Substitutions in a nanobody modelled against an HPr family phosphocarrier protein

A glutamate stands out from a helix of the target, its acidic side chain set among valine, isoleucine and leucine residues, with an aspartate one turn away. The target is an HPr family phosphocarrier protein from Massilicoli timonensis, and the binder is a 118-residue nanobody. All structures and outcomes here come from computed predictions of the interface, and no affinity has been measured.

Target sequence: MKKLYHRIKDPLGLHARPAAKLAELARSYACRITIHSEDRSAVATRIVDVIELGIRHGEQICIIVNGEQEETACQALIDFCQKYL

Starting nanobody sequence: QVQLVESGGGLVQAGGSLRLSCAASGSISRIYTTGWYRQAPGKERELVAAIISGRAQTYYADSVKGRFTISRDNAKNTVYLQMNSLKPEDTAVYYCAAKERGSELKYWGQGTQVTVSS

Here is the predicted structure of the unmutated complex.
């Protein structure tokens, strides 16, 4: 299990466009990937659930990665967050 | 206790247009997200478009972006999918689904067939 933390820089938050890109990335790894903000969470591959989290600019999220490819997936998600979130 | 009824499917030539309707009734006050899904023969059901929190946010699959538009008429409790520039690859049964915020439970319609001929 790997965890990463990221503060959202996108002025629109974790909205539909980055949520769709995140889901595509998450599908490419043999891992369960979940996004956590305060009391709420969503599976990263479930685009609608991710958008429904309502994560805004400036909020800190925790992404939990668990599975066979968790090391590689975690690094890709760190890079994704820095580039797109 | 949510009922969804899809309509507007049919046979159309490539390049044509169709508008699908999803009329919602019953205990709909807590519905937060309505989406259109499609399932082509031999393929898994895929999300095509969704409207979240009324008309505030929309999502489109890359395969339909720029061609399909999802919209909502609050007075009629109906969500529409305008499908333009249709391709044979768009041939599928289209399903409407609705859910409450953060819920795993989706309410499903029975589906409407869209067939695009070349």
């Amino acid at each position: 299990m790997k965890k990463l933390y990221h503060r959202i820089k996108d002025p629109l938050g974790l909205h539909a466009r980055p949520a769709a890109k995140l889901a595509e990335l998450a599908r490419s790894y043999a891992c369960r990937i979940t996004i956590h903000s305060e009391d709420r969470s969503a599976v990263a591959t479930r685009i609608v659930d991710v958008i429904e989290l309502g994560i805004r600019h400036g909020e800190q999220i925790c992404i939990i990665v668990n599975g066979e490819q968790e090391e590689t997936a975690c690094q890709a998600l760190i890079d994704f967050c820095q580039k797109y979130l | 206790q949510v009922q969804l009824v899809e309509s507007g499917g049919g046979l159309v030539q490539a390049g044509g247009s169709l508008r699908l309707s999803c009329a919602a009734s019953g205990s709909i006050s807590r519905i937060y997200t309505t989406g259109w899904y499609r399932q082509a023969p031999g393929k898994e059901r895929e999300l095509v478009a969704a409207i979240i929190s009324g008309r505030a946010q929309t999502y489109y699959a890359d395969s339909v972006k720029g061609r399909f538009t999802i919209s909502r008429d609050n007075a009629k409790n109906t969500v529409y999918l305008q499908m333009n520039s249709l391709k044979p690859e768009d041939t599928a049964v289209y399903y409407c689904a609705a859910k409450e915020r953060g819920s795993e439970l989706k309410y499903w319609g029975q589906g409407t067939q869209v067939t695009v001929s070349s």

Numbering is sequential along each chain and follows no antibody scheme. In the starting model, that glutamate, target E52, meets Y32 and T33 of the binder's CDR1 and K99, R101 and G102 of its CDR3. In CDR2, binder I52 rests on target I51, and Y59 on target A20 and I47. Every substitution is in the binder, and each variant is compared with the template, the best design up to that point.

With A56→G in CDR2 and G102→F in CDR3, predicted binding is stronger. Position 56 makes no lasting contact in either form. F102 keeps the glycine's backbone hydrogen bond to target E52 and lays its ring against target R40, E52 and L53, while binder R55 gains a hydrogen bond to the backbone of target L12. An aromatic ring suits leucine and the nonpolar stems of charged side chains, making F102 the likelier cause, although the substitutions are not separated. This variant becomes the template.

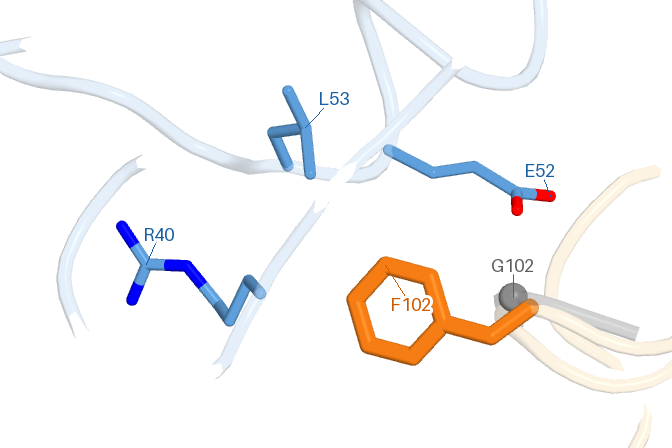
G102→F beside target R40, E52 and L53, with the old side chain in gray, the new one in orange and target residues in blue. Dashes in these pictures mark polar contacts in a single prediction; the discussion ignores those that don't recur across predictions.

R55→V in CDR2 leaves predicted affinity about the same. The arginine bonds to the backbone of target L12 but lies near the like charge of target R56, whereas valine only grazes target I51, E52 and G54. Losing a hydrogen bond and relieving a repulsion may roughly cancel. The template keeps R55.

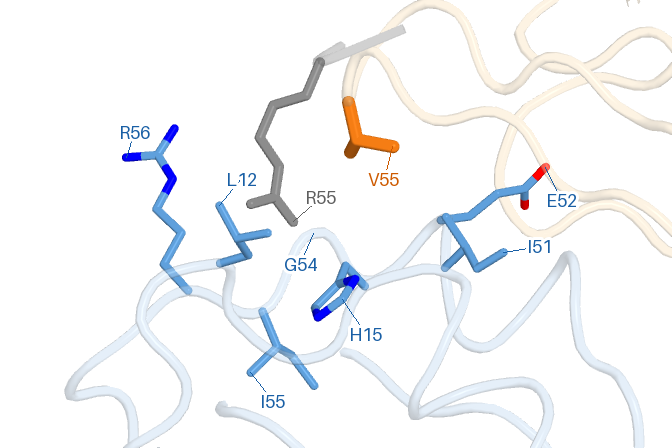
R55→V with target L12, I51, E52, G54 and R56.

R101→L in CDR3 is predicted to destabilize the complex severely. The arginine lies against target E52 and forms hydrogen bonds to the backbone of E52 and L53. With leucine, whose side chain cannot donate such bonds, no reliable pose emerges, suggesting that nonpolar bulk is insufficient here.

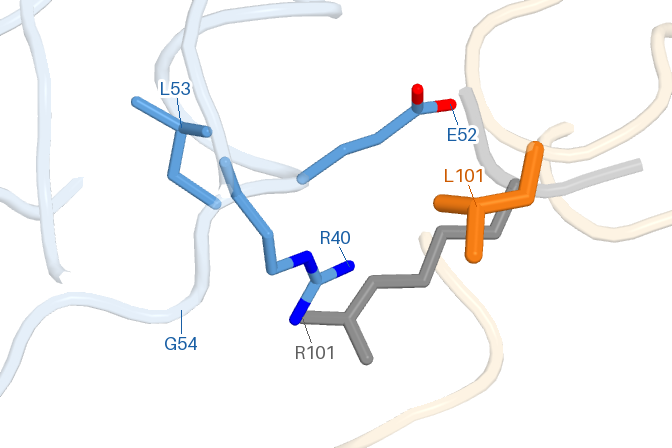
R101→L with target R40, E52, L53 and G54.

The variant carrying Y32→H in CDR1 and K99→V in CDR3 is predicted to bind far more weakly. In the template, Y32 presses on target E52 and K99 forms a salt bridge with it; the variant cannot be placed with confidence. Removing a positive partner of the glutamate is a plausible cause, but the histidine may contribute.

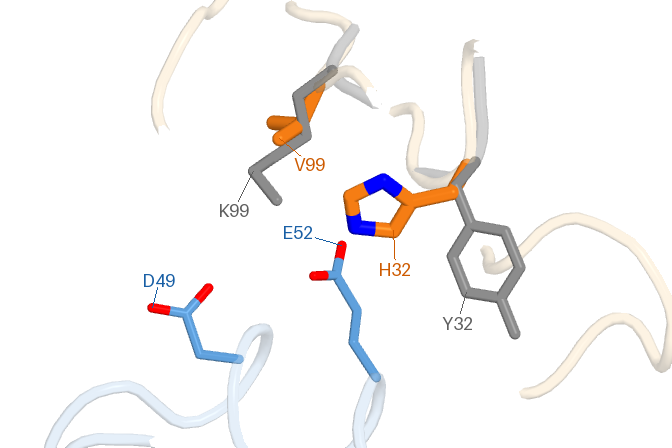
Y32→H and K99→V with target D49 and E52.

After T58→I in CDR2 and L105→D in CDR3, the modelled interface is essentially unchanged. Either residue at 58 just brushes target A16, and neither at 105 holds a contact, which probably explains why such large changes in polarity are tolerated. Neither is carried forward here.

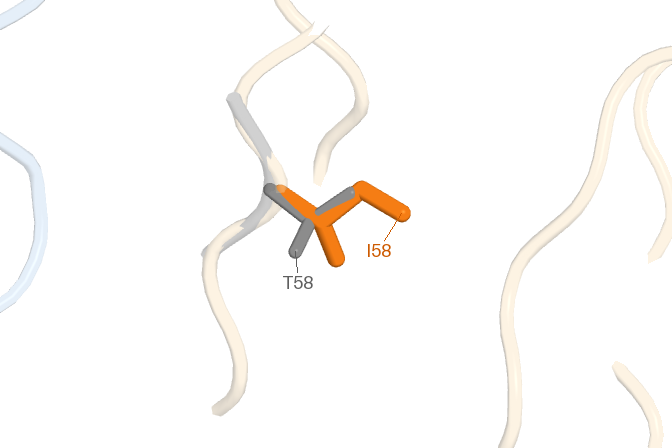
T58→I, with no target residue near enough to be drawn.

When Y32→L in CDR1 accompanies F102→W in CDR3, predicted affinity decreases sharply. L32 meets target I51 in place of E52. W102 leaves the patch of target R40, E52 and L53 for target R56, against which it packs and makes a backbone hydrogen bond. Binder T33 gains packing on E52, but R101 loses its own, and R55 loses its bond to target L12. The larger ring may fit the original patch poorly, though either substitution could drive the shift.

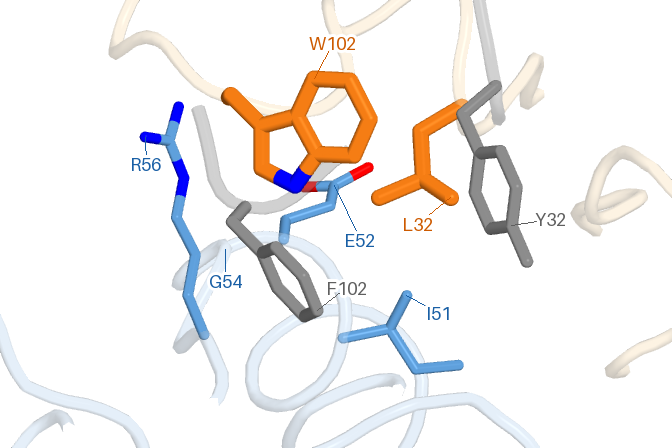
F102→W and Y32→L with target I51, E52, G54 and R56.

Combining T58→K in CDR2 with R101→A and E104→S in CDR3 makes predicted binding much weaker. No dependable pose remains. Alanine lacks the reach of R101 toward the backbone of target E52 and L53, and serine cannot replace the salt bridge from E104 to target R46, though it removes a like charge near target D49. T58 has only a marginal contact with target A16. The effects cannot be apportioned from this variant.

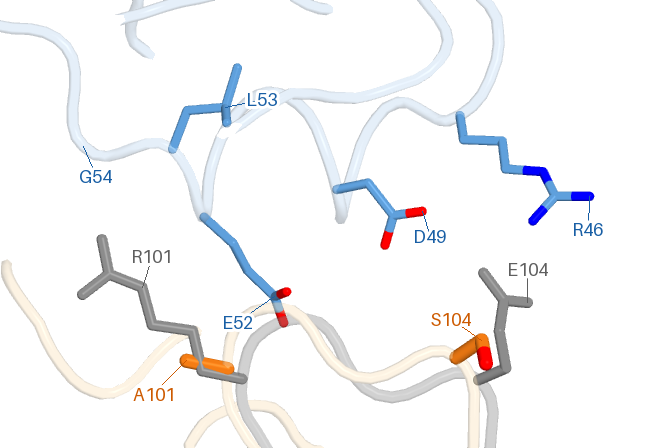
R101→A and E104→S with target R46, D49, E52 and L53.

With T33→H in CDR1, the modelled interface deteriorates greatly. Threonine both nestles against target V48 and hydrogen-bonds to target E52, an arrangement suited to its methyl and hydroxyl groups. Histidine yields no convincing pose, perhaps because its ring cannot serve both roles in the same small space.

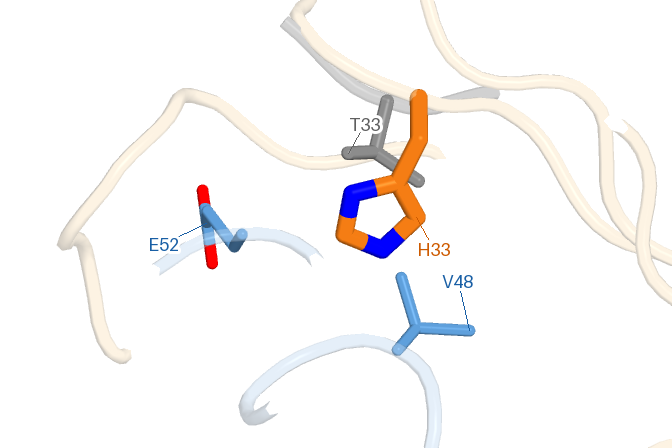
T33→H with target V48 and E52.

A50→S in CDR2 together with F102→K in CDR3 is predicted to destabilize the complex heavily. A50 lightly touches target V48 and F102 covers target R40, E52 and L53, but the variant has no well-defined pose. Lysine would replace a flat ring with a positive charge beside R40, and serine would add polarity beside a valine; either could be unfavorable.

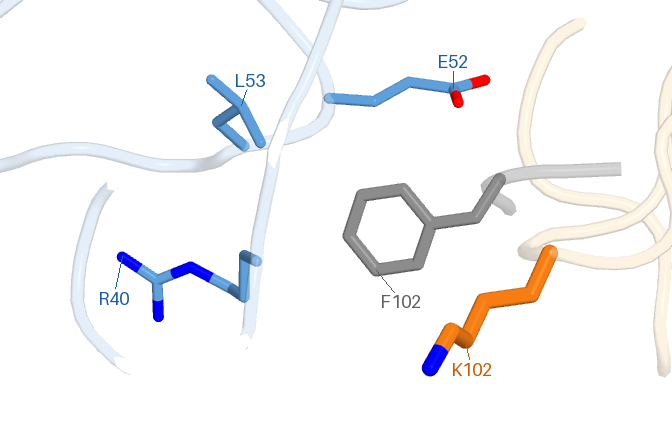
F102→K with target R40, E52 and L53.

For R101→A alone, predicted affinity decreases steeply. Alanine removes the side chain that runs along target E52 to the backbone of E52 and L53, and again no reliable pose is found. This CDR3 substitution is thus sufficient to account for the outcome of the earlier triple variant containing it.

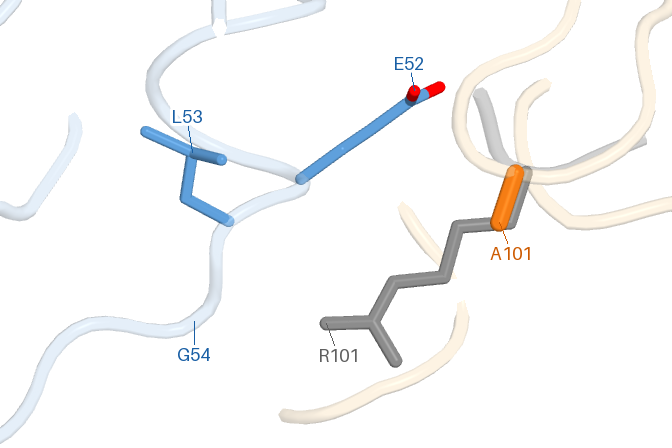
R101→A with target E52, L53 and G54.

The variant with Y32→K in CDR1 and R55→V and T58→I in CDR2 is predicted to bind more tightly. K32 gives up the tyrosine's contact with target E52 and makes no stable replacement. V55 trades the bond to target L12 and the repulsion from target R56 for packing on target I51 and E52. I58 still skims target A16, and binder I52 gains contact with target V48. R55→V and T58→I were each in a neutral variant earlier, so the gain may come from K32 or from the combination. All three enter the template.

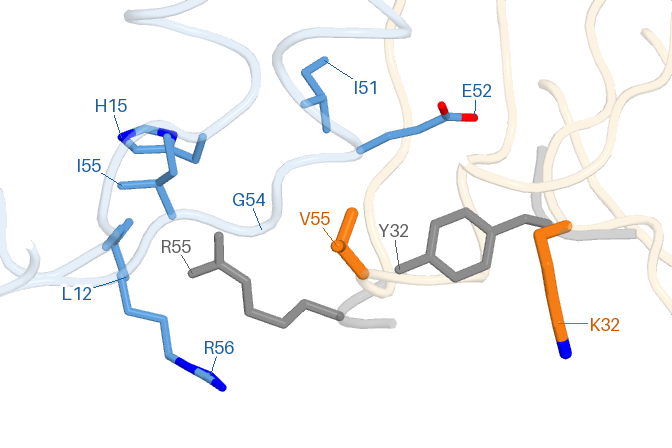
R55→V and Y32→K with target L12, I51, E52 and R56.

F102→G and K106→P, both in CDR3, make predicted binding weaker. Glycine retains the backbone hydrogen bond to target E52 but loses the ring's packing on target R40, E52 and L53. Position 106 has no persistent contact before or after, while binder E104 loses its salt bridge to target R46. The result fits a useful role for the ring, although proline may also distort the loop.

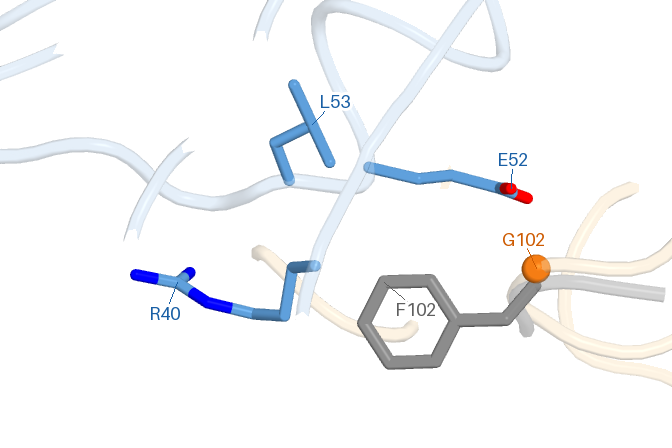
F102→G with target R40, E52 and L53.

With I52→L in CDR2 and R101→G and F102→Y in CDR3, the modelled interface deteriorates markedly. Binder L52 keeps the contacts with target V48, I51 and E52. Y102 covers the same patch as phenylalanine and adds packing and a hydrogen bond at target S41. Binder L47 and K99 also gain packing, on target V48 and E52 respectively. However, G101 loses the bond to the E52 backbone and scarcely reaches that residue, and E104 loses its bridge to target R46. Given the single substitutions at 101, the missing arginine is the leading suspect.

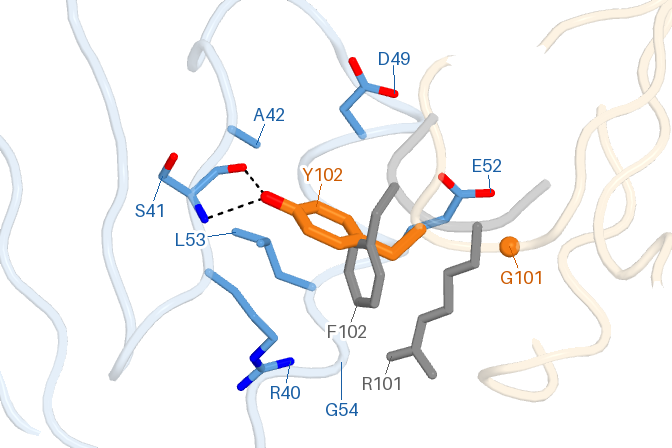
F102→Y and R101→G with target R40, S41, E52 and L53.

Predicted binding is far weaker with T33→N in CDR1 and I52→R and Q57→E in CDR2. The variant finds no trustworthy pose. In the template, T33 links target V48 and E52, binder I52 lies on target V48, I51 and E52, and Q57 rests on target H15 and I51 while bonding to the backbone of target A16. Placing two charges and an amide against this partly nonpolar surface is probably costly, but no one substitution is isolated.

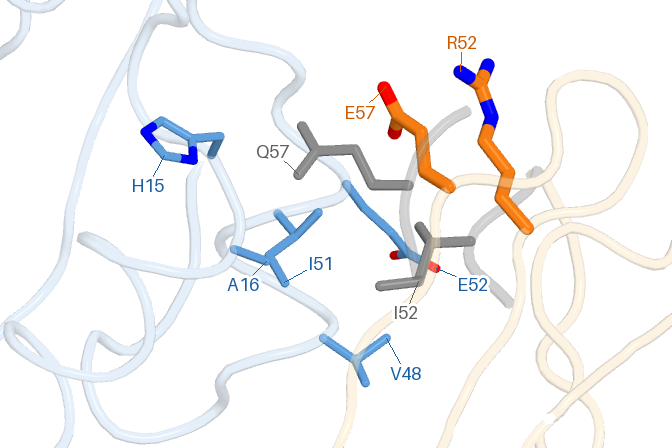
I52→R and Q57→E with target H15, A16, V48, I51 and E52.

R30→G in CDR1 has no appreciable effect on predicted binding. Neither residue keeps contact with the target, consistent with a position outside the interface. The template retains R30.

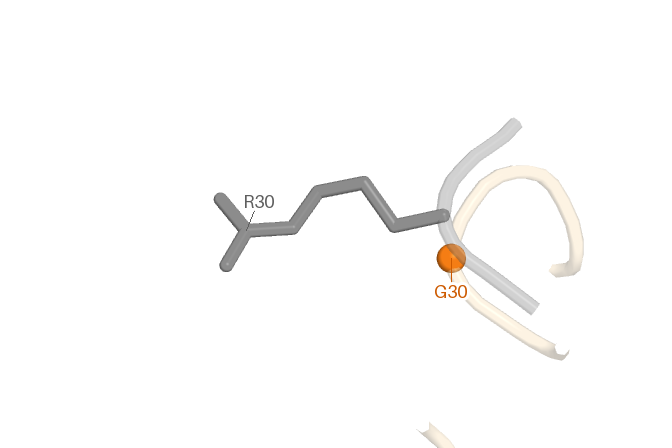
R30→G, with no target residue within drawing range.

With G54→A in CDR2, predicted affinity increases. Neither residue forms a steady contact. Elsewhere, binder I52 loses target V48, E104 loses its bridge to target R46, and framework K65 approaches the like charge of target R17. These changes do not explain the gain; alanine might restrain the loop, but that is conjecture. The variant becomes the template.

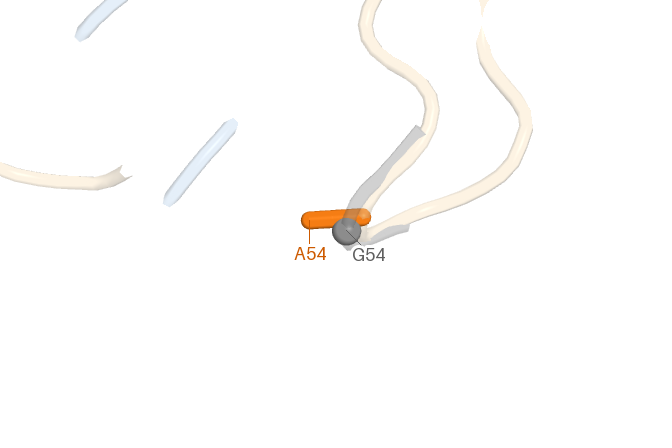
G54→A in the binder, with no target residue close enough to be shown.

Y59→E in CDR2, with F102→L and E104→D in CDR3, is predicted to destabilize the complex greatly. The variant has no assured pose. It removes two aromatic rings, Y59 from target I47 and F102 from target R40, E52 and L53, and shortens E104, which now only grazes target R46. A carboxylate is a poor partner for isoleucine, and leucine offers less flat surface, but their separate effects are unknown.

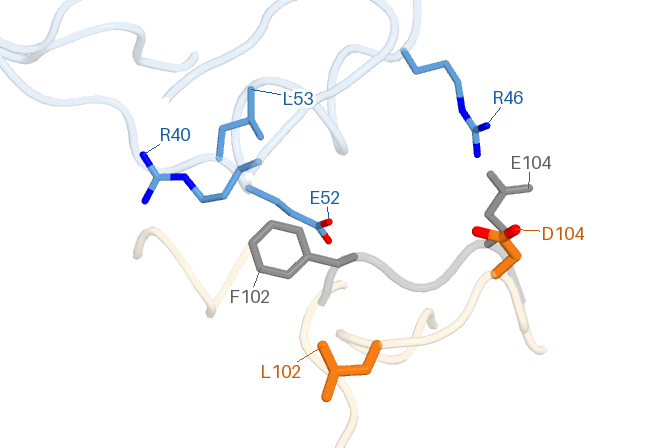
F102→L and E104→D with target R40, R46, E52 and L53.

The pairing of I58→Y in CDR2 and R101→W in CDR3 is predicted to bind much more weakly. Position 58 stays marginal to target A16. W101 preserves the packing and backbone bond at target E52 and adds target R40. Binder V55 gains target G54 and E104 regains its bridge to target R46, but T33 loses target V48. The contacts explain the large drop poorly; loss of positive charge near E52 may matter.

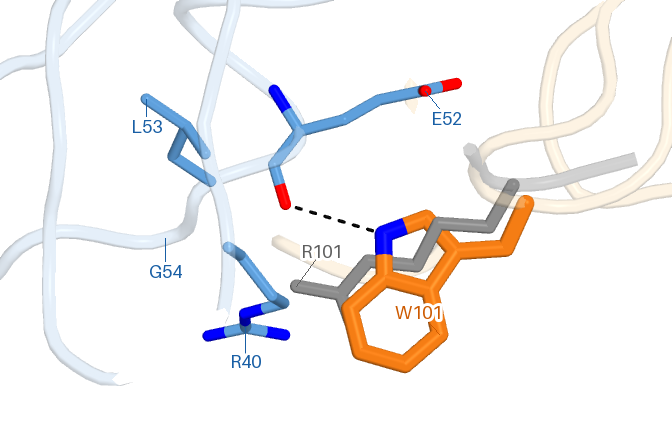
R101→W with target R40, E52, L53 and G54.

With Y59→W in CDR2 and R101→H in CDR3, predicted affinity decreases greatly. W59 extends from target I47 to I51, and H101 keeps the packing and backbone bond at target E52. E104 bridges to target R46 but nears the like charge of target D49. Meanwhile, T33 loses target V48 and K99 loses its salt bridge to D49. Histidine is shorter than arginine and mostly neutral, which may matter, though the larger ring at 59 could also displace the binder.

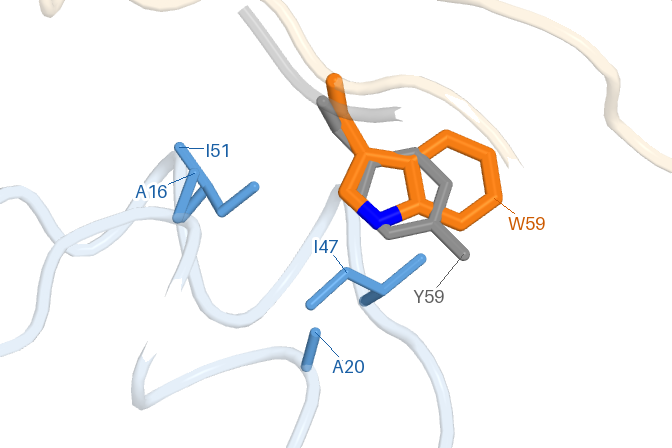
Y59→W with target A16, A20, I47 and I51.

The best design overall is the template reached with G54→A. It differs from the start by Y32→K, G54→A, R55→V, A56→G, T58→I and G102→F. Its predicted binding is far stronger than that of the starting nanobody, and its modelled interface carries moderate confidence.

Final nanobody sequence: QVQLVESGGGLVQAGGSLRLSCAASGSISRIKTTGWYRQAPGKERELVAAIISAVGQIYYADSVKGRFTISRDNAKNTVYLQMNSLKPEDTAVYYCAAKERFSELKYWGQGTQVTVSS

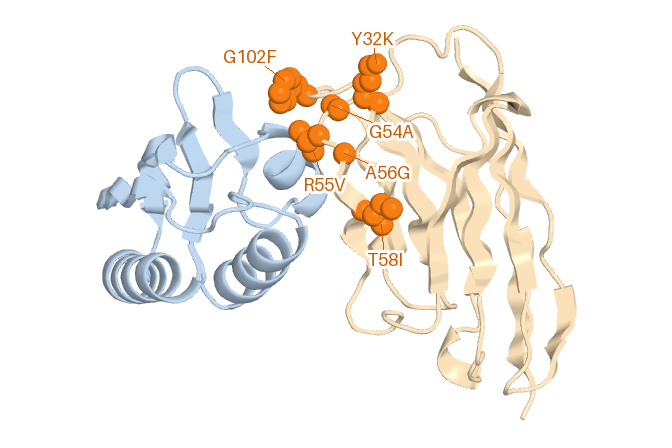
The whole final complex, with the target in pale blue, the binder in pale orange and side chains that differ from the start as orange spheres.

The predictions favor a binder that surrounds target E52. They support arginine at binder position 101, lying along E52 and bonding to its backbone, and threonine at 33, joining E52 to target V48; single substitutions back both. They also favor lysine at 99, bridging to target D49 and E52, and phenylalanine at 102, covering target R40, E52 and L53, although that evidence comes from combined substitutions. Beside this core, the best model places the branched nonpolar binder residues I52 and V55 on target I51, Q57 between target H15, A16 and I51, and Y59 on target I47.

The models argue against replacing R101, even with residues that keep its hydrogen bond, and against histidine at 33. Less directly, they disfavor removing the charge at 99, exchanging F102, or putting charges at binder positions 52, 57 and 59. Binder positions 30, 58 and 105 appear more permissive, and additional contacts alone do not ensure stronger predicted binding.